User: The target is a restriction system protein Mrr-like N-terminal domain-containing protein.

Target sequence: MPIPDYQTLMLPLLRLAGDAQEHRFRDAVEQLAVEFGISDEERSAMLPSGTAPLFDNRVGWARTYLKQAALIESRKRGVFRITPTGAELLSKNPSPLLSHNLSLP

Starting nanobody, numbered sequentially: EVQLVESGGGLVQPGGSLTLSCAASGSTFGIVQMAWYRQAPGKKRELVAGITSAGGTNYMDSVKGRFTISRDNAKNSVYLQMNSLRAEDTAVYYCAALVLGTYLTFYWGQGTLVTVSS

Modelled complex:
């Protein structure tokens, strides 16, 4: 199973931040690896340059795009938090469990 | 399923101005942000300016005060007014749309070349 691209990782990463608490990037990478079932072998796969693990790099790009879209923010190195704009976006497309039942006609 | 069509690129002298336009069509209901990115030869694609559906804007530092992003919601279009152009602004400029559906997805245009040459 291929390692997910950054576009696939963007919404899961935003959802992870949806508790409005501060999150460490390295913790978010581990949580997403569990969510997507990334094996130890896949976690070890490196960029062609050899500078970083491929999965970590793709989560990093997902974070970069979310930050550039103003859906998350970072006040200090290595941490991030959802913005009011990001929280509003999640309320428009909540998890399937939140959106599927009795609150809709 | 969003299509983006850029226009307005070209050759301009330093200090000159250009306006880039981008029209979105197709399944545009879910567009939550539009943006301009650029890529110069040998460099990574970088964000130039973005605008949210609520009208919030953001700019890279080197273009603040010279570039202005704006949008026309009725036409699903975004514009980049580029003033006081410099040689380092030479790049292919890409329109991007961020769409919220089951996933959060970027759609990209084909790009329009801006060349600033004395």

Advisor: All structures and mutation effects here are inferred from a computational model, not measured.

User: What does glutamine in place of Phe106, in the binder's CDR3, do?

Advisor: It is predicted to impair binding. Phe106 packs against target Met10 and Tyr65, and its backbone hydrogen-bonds to target Gln7. The mutant cannot be placed reliably, perhaps because a polar amide suits this hydrophobic patch poorly.

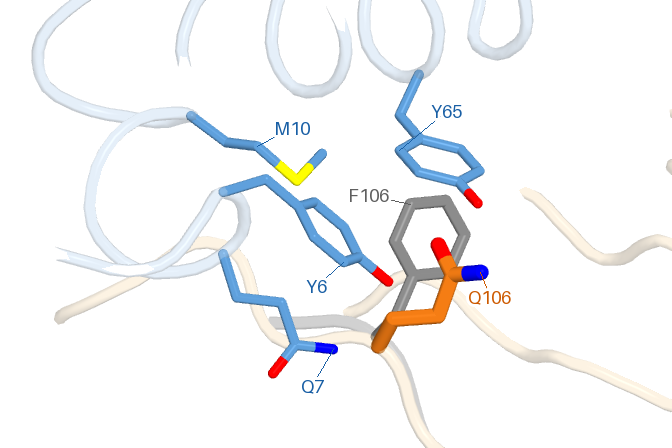
Glutamine (orange) in place of Phe106 (gray), with target Gln7, Met10 and Tyr65 (blue). Throughout, dashed lines are the polar contacts of just the one model drawn; only those that persist from model to model count as bonds in the text.

User: And glutamate in place of Gly101, in the same loop?

Advisor: This mutant underperforms the parent in silico. Gly101 only grazes target Asn93, and with glutamate the pose is uncertain. The loop may need glycine's small size or flexibility.

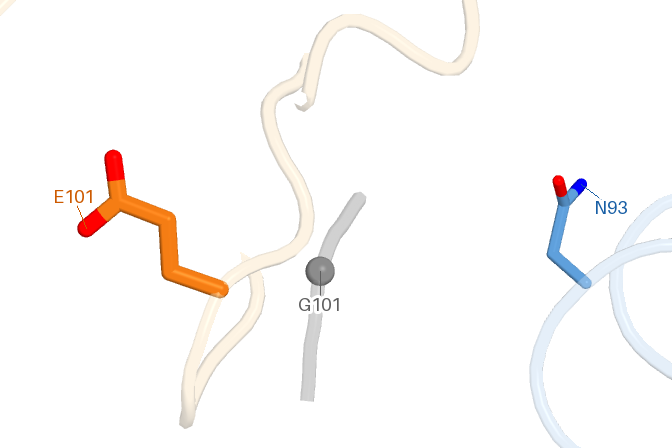
Glutamate in place of Gly101, with target Asn93.

User: What about threonine in place of Phe106?

Advisor: The predicted effect is strongly negative, and no dependable pose emerges. Short, polar threonine probably cannot cover target Met10 and Tyr65 as the ring does.

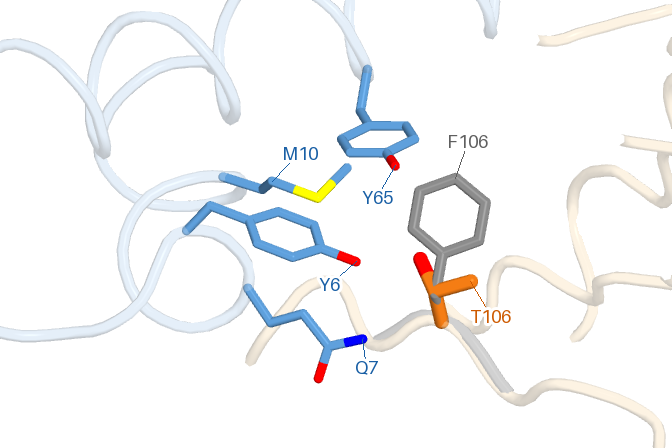
Threonine in place of Phe106, overlaid on the parent's pose, with target Met10 and Tyr65.

User: Glutamate in place of Asn58 in CDR2, with tyrosine in place of Thr105 in CDR3?

Advisor: This mutant is less likely to bind, by the model. In the parent, Asn58 hydrogen-bonds to the backbone of target Gln68, while Thr105 brushes target Gln7. The mutant's placement is unclear. Losing asparagine's hydrogen-bond donor could matter, but neither mutation can be blamed alone.

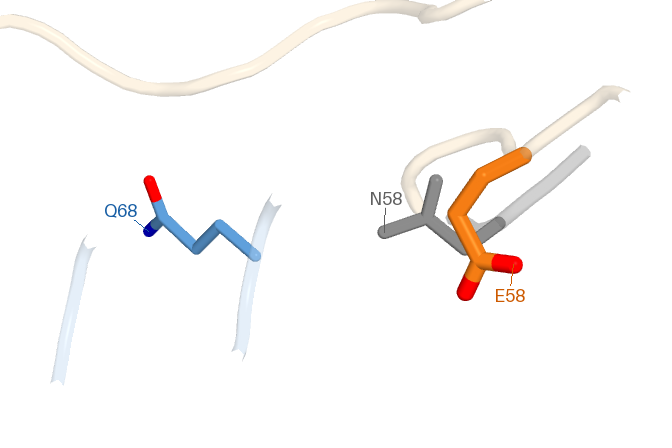
Glutamate in place of Asn58, with target Gln68.

User: Tryptophan in place of Leu104, in CDR3?

Advisor: It underperforms badly in silico. Leu104 nestles against target Met10 and Leu11, whereas the mutant finds no convincing pose. Tryptophan is also hydrophobic but may be too bulky here.

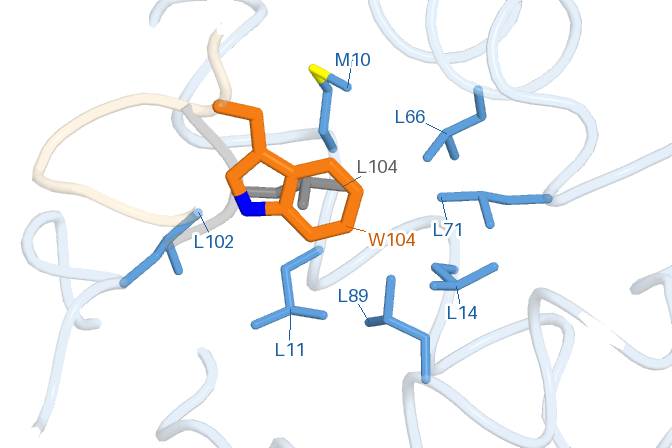
Tryptophan in place of Leu104, with target Met10, Leu11 and Leu14.

User: Alanine in place of Thr102, also in CDR3?

Advisor: Predicted binding is about the same, so the parent stays. Thr102 skims target Leu11 and Arg15, and alanine skims only Leu11, suggesting that threonine contributes little.

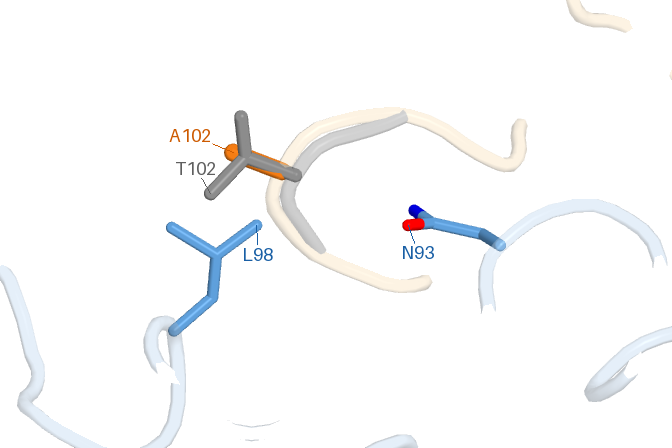
Alanine in place of Thr102, with target Asn93 and Leu98.

User: How does phenylalanine in place of Gln33, in CDR1, fare?

Advisor: It is predicted to improve binding, and this mutant becomes the parent. Gln33 rests on target Ala69 and hydrogen-bonds to its backbone. Phenylalanine gives up that bond but covers both Gln68 and Ala69, so broader packing seems to outweigh the loss. Elsewhere, binder Leu98 gains contact with target Met10, while binder Leu100 leaves target Leu11.

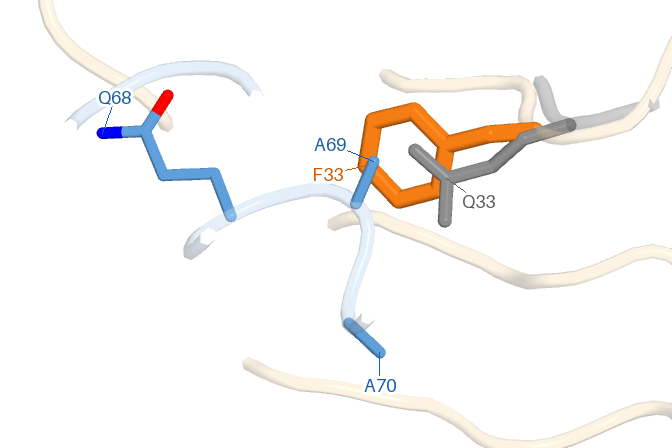
Phenylalanine in place of Gln33, with target Gln68, Ala69 and Ala70.

User: Serine in place of Thr102?

Advisor: The predicted effect is neutral, and threonine stays. Its faint contacts with target Leu11, Asn93 and Pro96 shrink to Leu11 alone, again suggesting a peripheral position.

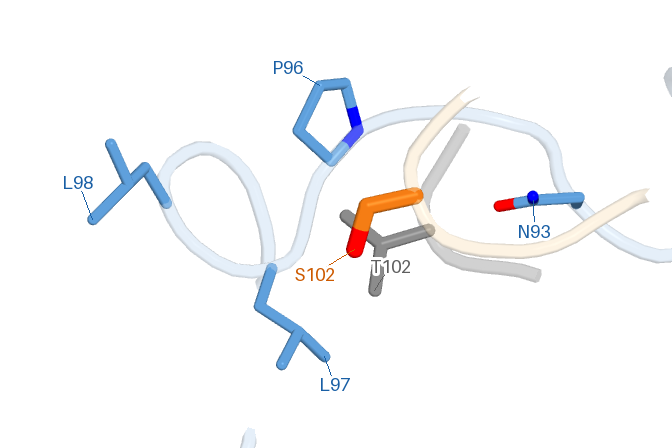
Serine in place of Thr102, with target Asn93 and Pro96.

User: Isoleucine in place of Leu104, together with glutamine in place of Phe106?

Advisor: The pair is predicted to impair binding. Isoleucine keeps the packing against target Met10 and Leu11, but Gln106 holds no stable contact, and binder Trp108, in the framework, loses target Tyr65. Glutamine is the likelier cause, given its earlier result, though isoleucine's own effect is unknown.

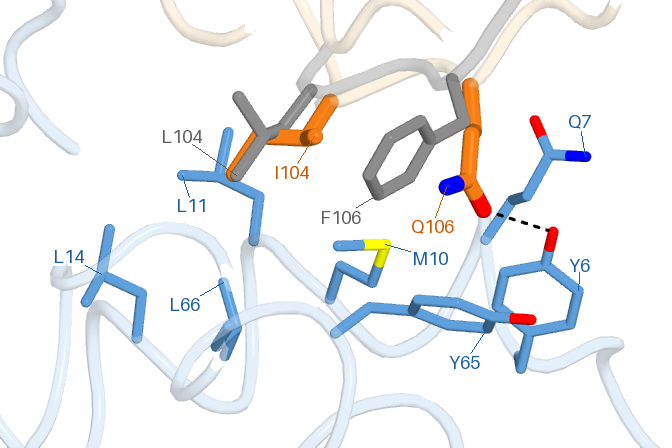
Isoleucine in place of Leu104 and glutamine in place of Phe106, with target Met10, Leu11 and Tyr65.

User: Leucine in place of Phe33?

Advisor: By the model, this mutant is far less likely to bind. Leucine hardly reaches target Ala69, and the binder shifts. Its Asn58 loses the bond to target Gln68, while its framework Tyr37 leaves target Tyr65 and moves its own Gln68 bond to the backbone. Binder Tyr103 gains packing against target Thr8, apparently too little to compensate. The broad ring may help hold the pose.

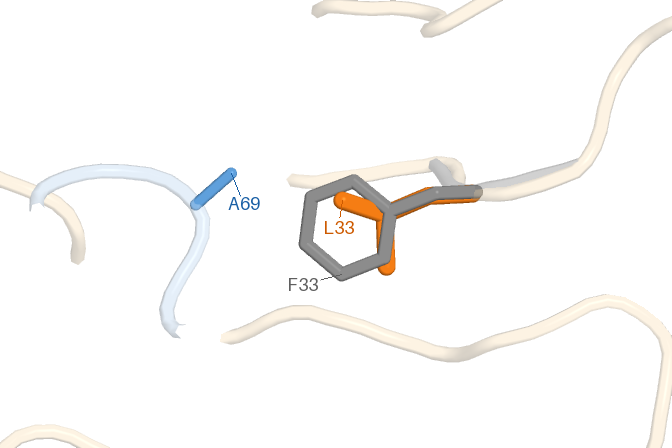
Leucine in place of Phe33, with target Ala69 and the parent overlaid on the new pose.

User: Aspartate in place of Tyr103 and histidine in place of Thr105, both in CDR3?

Advisor: This mutant outperforms the parent in silico, and both mutations carry forward. Histidine packs against target Gln7, which threonine only brushed. Aspartate, like tyrosine, grazes target Leu11, and adds a light touch on target Leu97. The histidine ring's reach could explain the gain, but the two effects are not separated.

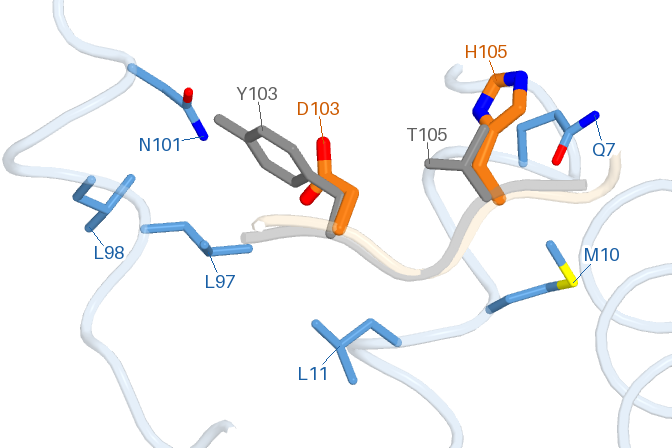
Aspartate in place of Tyr103 and histidine in place of Thr105, with target Gln7, Leu11 and Leu97.

User: Leucine in place of Asn58?

Advisor: The predicted effect is negative. Leucine is similar in size, but its side chain cannot hydrogen-bond to the backbone of target Gln68. It makes only glancing contact with target Gln68 and Ala70, so the missing bond probably matters.

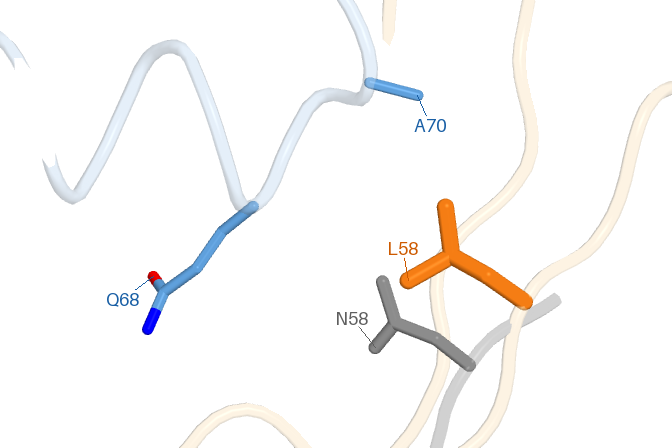
Leucine in place of Asn58, with target Gln68 and Ala70.

User: Leucine in place of Phe33, plus histidine in place of Leu100 in CDR3?

Advisor: Together they are predicted to impair binding severely. Position 33 keeps target Ala69 but loses Gln68, and position 100 keeps target Leu89 but loses Asn93. Leu33 alone was already very unfavorable, so histidine's share is unclear.

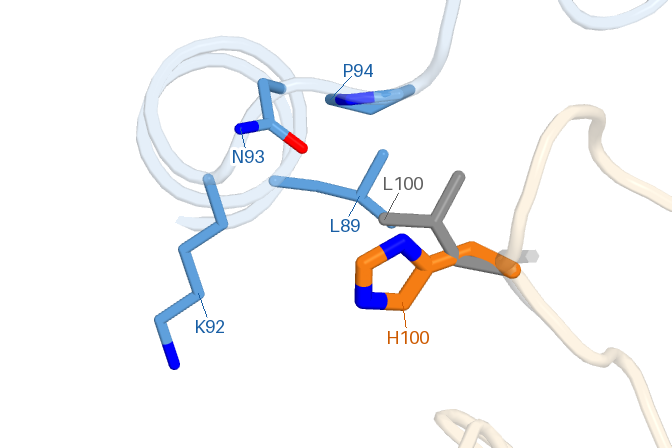
Histidine in place of Leu100, with target Leu89 and Asn93.

User: Asparagine in place of Leu98, in the binder's CDR3?

Advisor: It underperforms by a wide margin in silico. Leucine lies against target Met10, and the mutant has no trustworthy pose. A polar amide is probably a poor partner for that nonpolar side chain.

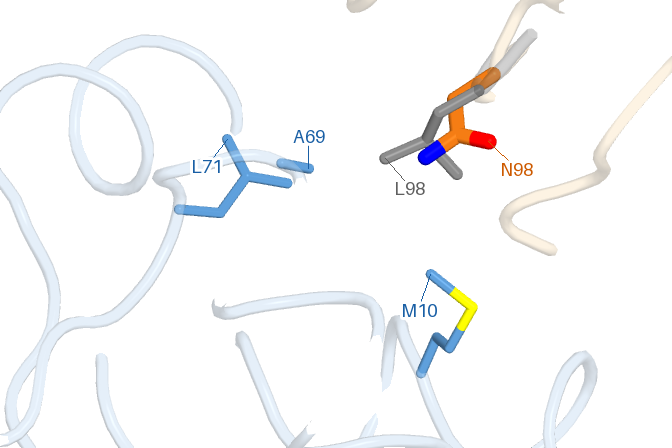
Asparagine in place of binder Leu98, with target Met10, Ala69 and Leu71.

User: Methionine in place of Phe106?

Advisor: This mutant is more likely to bind, by the model, and becomes the parent. Methionine keeps the backbone bond to target Gln7 and the packing against Tyr65, but not against Met10. The contacts alone do not explain the gain. Unlike glutamine or threonine, methionine is nonpolar, and it may settle in more easily than a rigid ring.

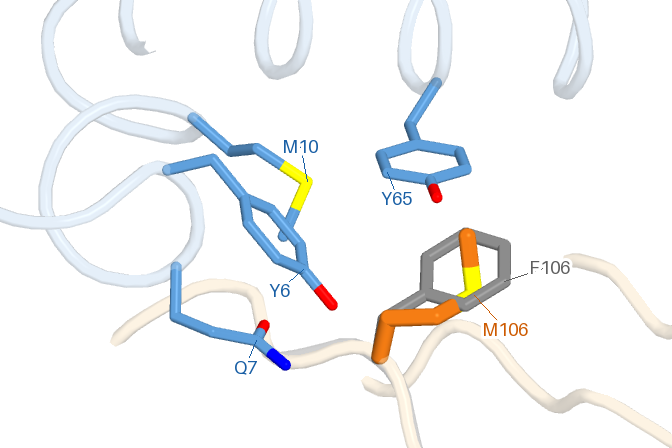
Methionine in place of Phe106, with target Gln7, Met10 and Tyr65.

User: What does leucine in place of Asn58 do in this parent?

Advisor: It is again predicted to impair binding. The hydrogen bond to the backbone of target Gln68 gives way to a faint touch, supporting a role for asparagine's amide.

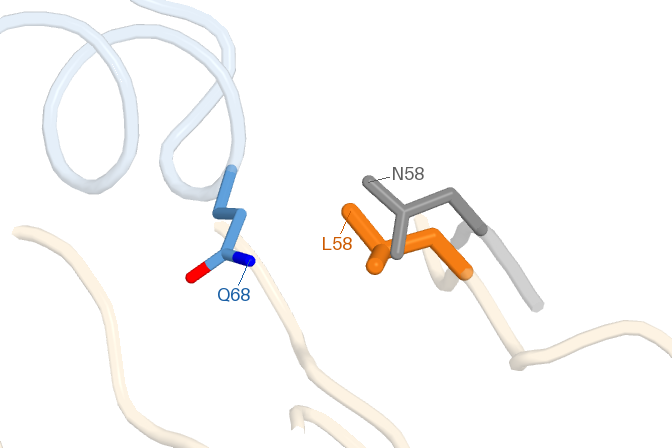
Leucine in place of Asn58, with target Gln68.

User: Methionine in place of Asp103?

Advisor: It performs about as well as the parent in silico, so aspartate stays. A marginal contact with target Leu11 is exchanged for packing against target Thr8, suggesting that the negative charge is not essential.

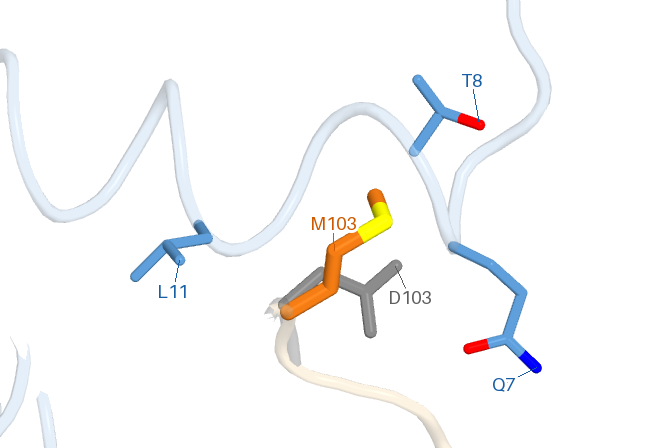
Methionine in place of Asp103, with target Gln7, Thr8 and Leu11.

User: Which design is best overall?

Advisor: The best has phenylalanine in place of Gln33, aspartate in place of Tyr103, histidine in place of Thr105 and methionine in place of Phe106. It far outperforms the starting nanobody in silico, and its interface is predicted with confidence.

Its sequence: EVQLVESGGGLVQPGGSLTLSCAASGSTFGIVFMAWYRQAPGKKRELVAGITSAGGTNYMDSVKGRFTISRDNAKNSVYLQMNSLRAEDTAVYYCAALVLGTDLHMYWGQGTLVTVSS

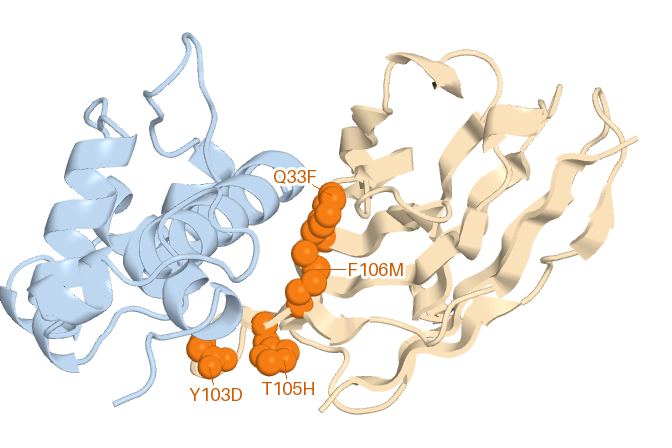
The final complex, with the target pale blue, the binder pale orange and the mutated side chains as orange spheres.

User: What does this target want from a binder?

Advisor: The predictions favor nonpolar side chains against its largely helical site. Binder Leu98 and Leu104 cover target Met10, with Leu104 also meeting Leu11, while binder Val32 and Leu100 cover target Leu89. Target Tyr65 is met by binder Tyr37, Trp108 and a sizeable hydrophobic residue at 106, where methionine is preferred to phenylalanine. An aromatic ring at binder position 33 is favored over target Gln68 and Ala69.

Modelled hydrogen bonds complete the fit, linking binder Asn58 and Tyr37 to target Gln68, binder Trp108 to target Tyr6, and the binder's Met106 backbone to target Gln7. Binder His105 also packs against that glutamine and is favored as a pair with Asp103.

Binder positions 102 and 103 appear tolerant. The predictions argue against polar residues at 98 or 106, leucine at 33 or 58, tryptophan at 104 and glutamate at 101.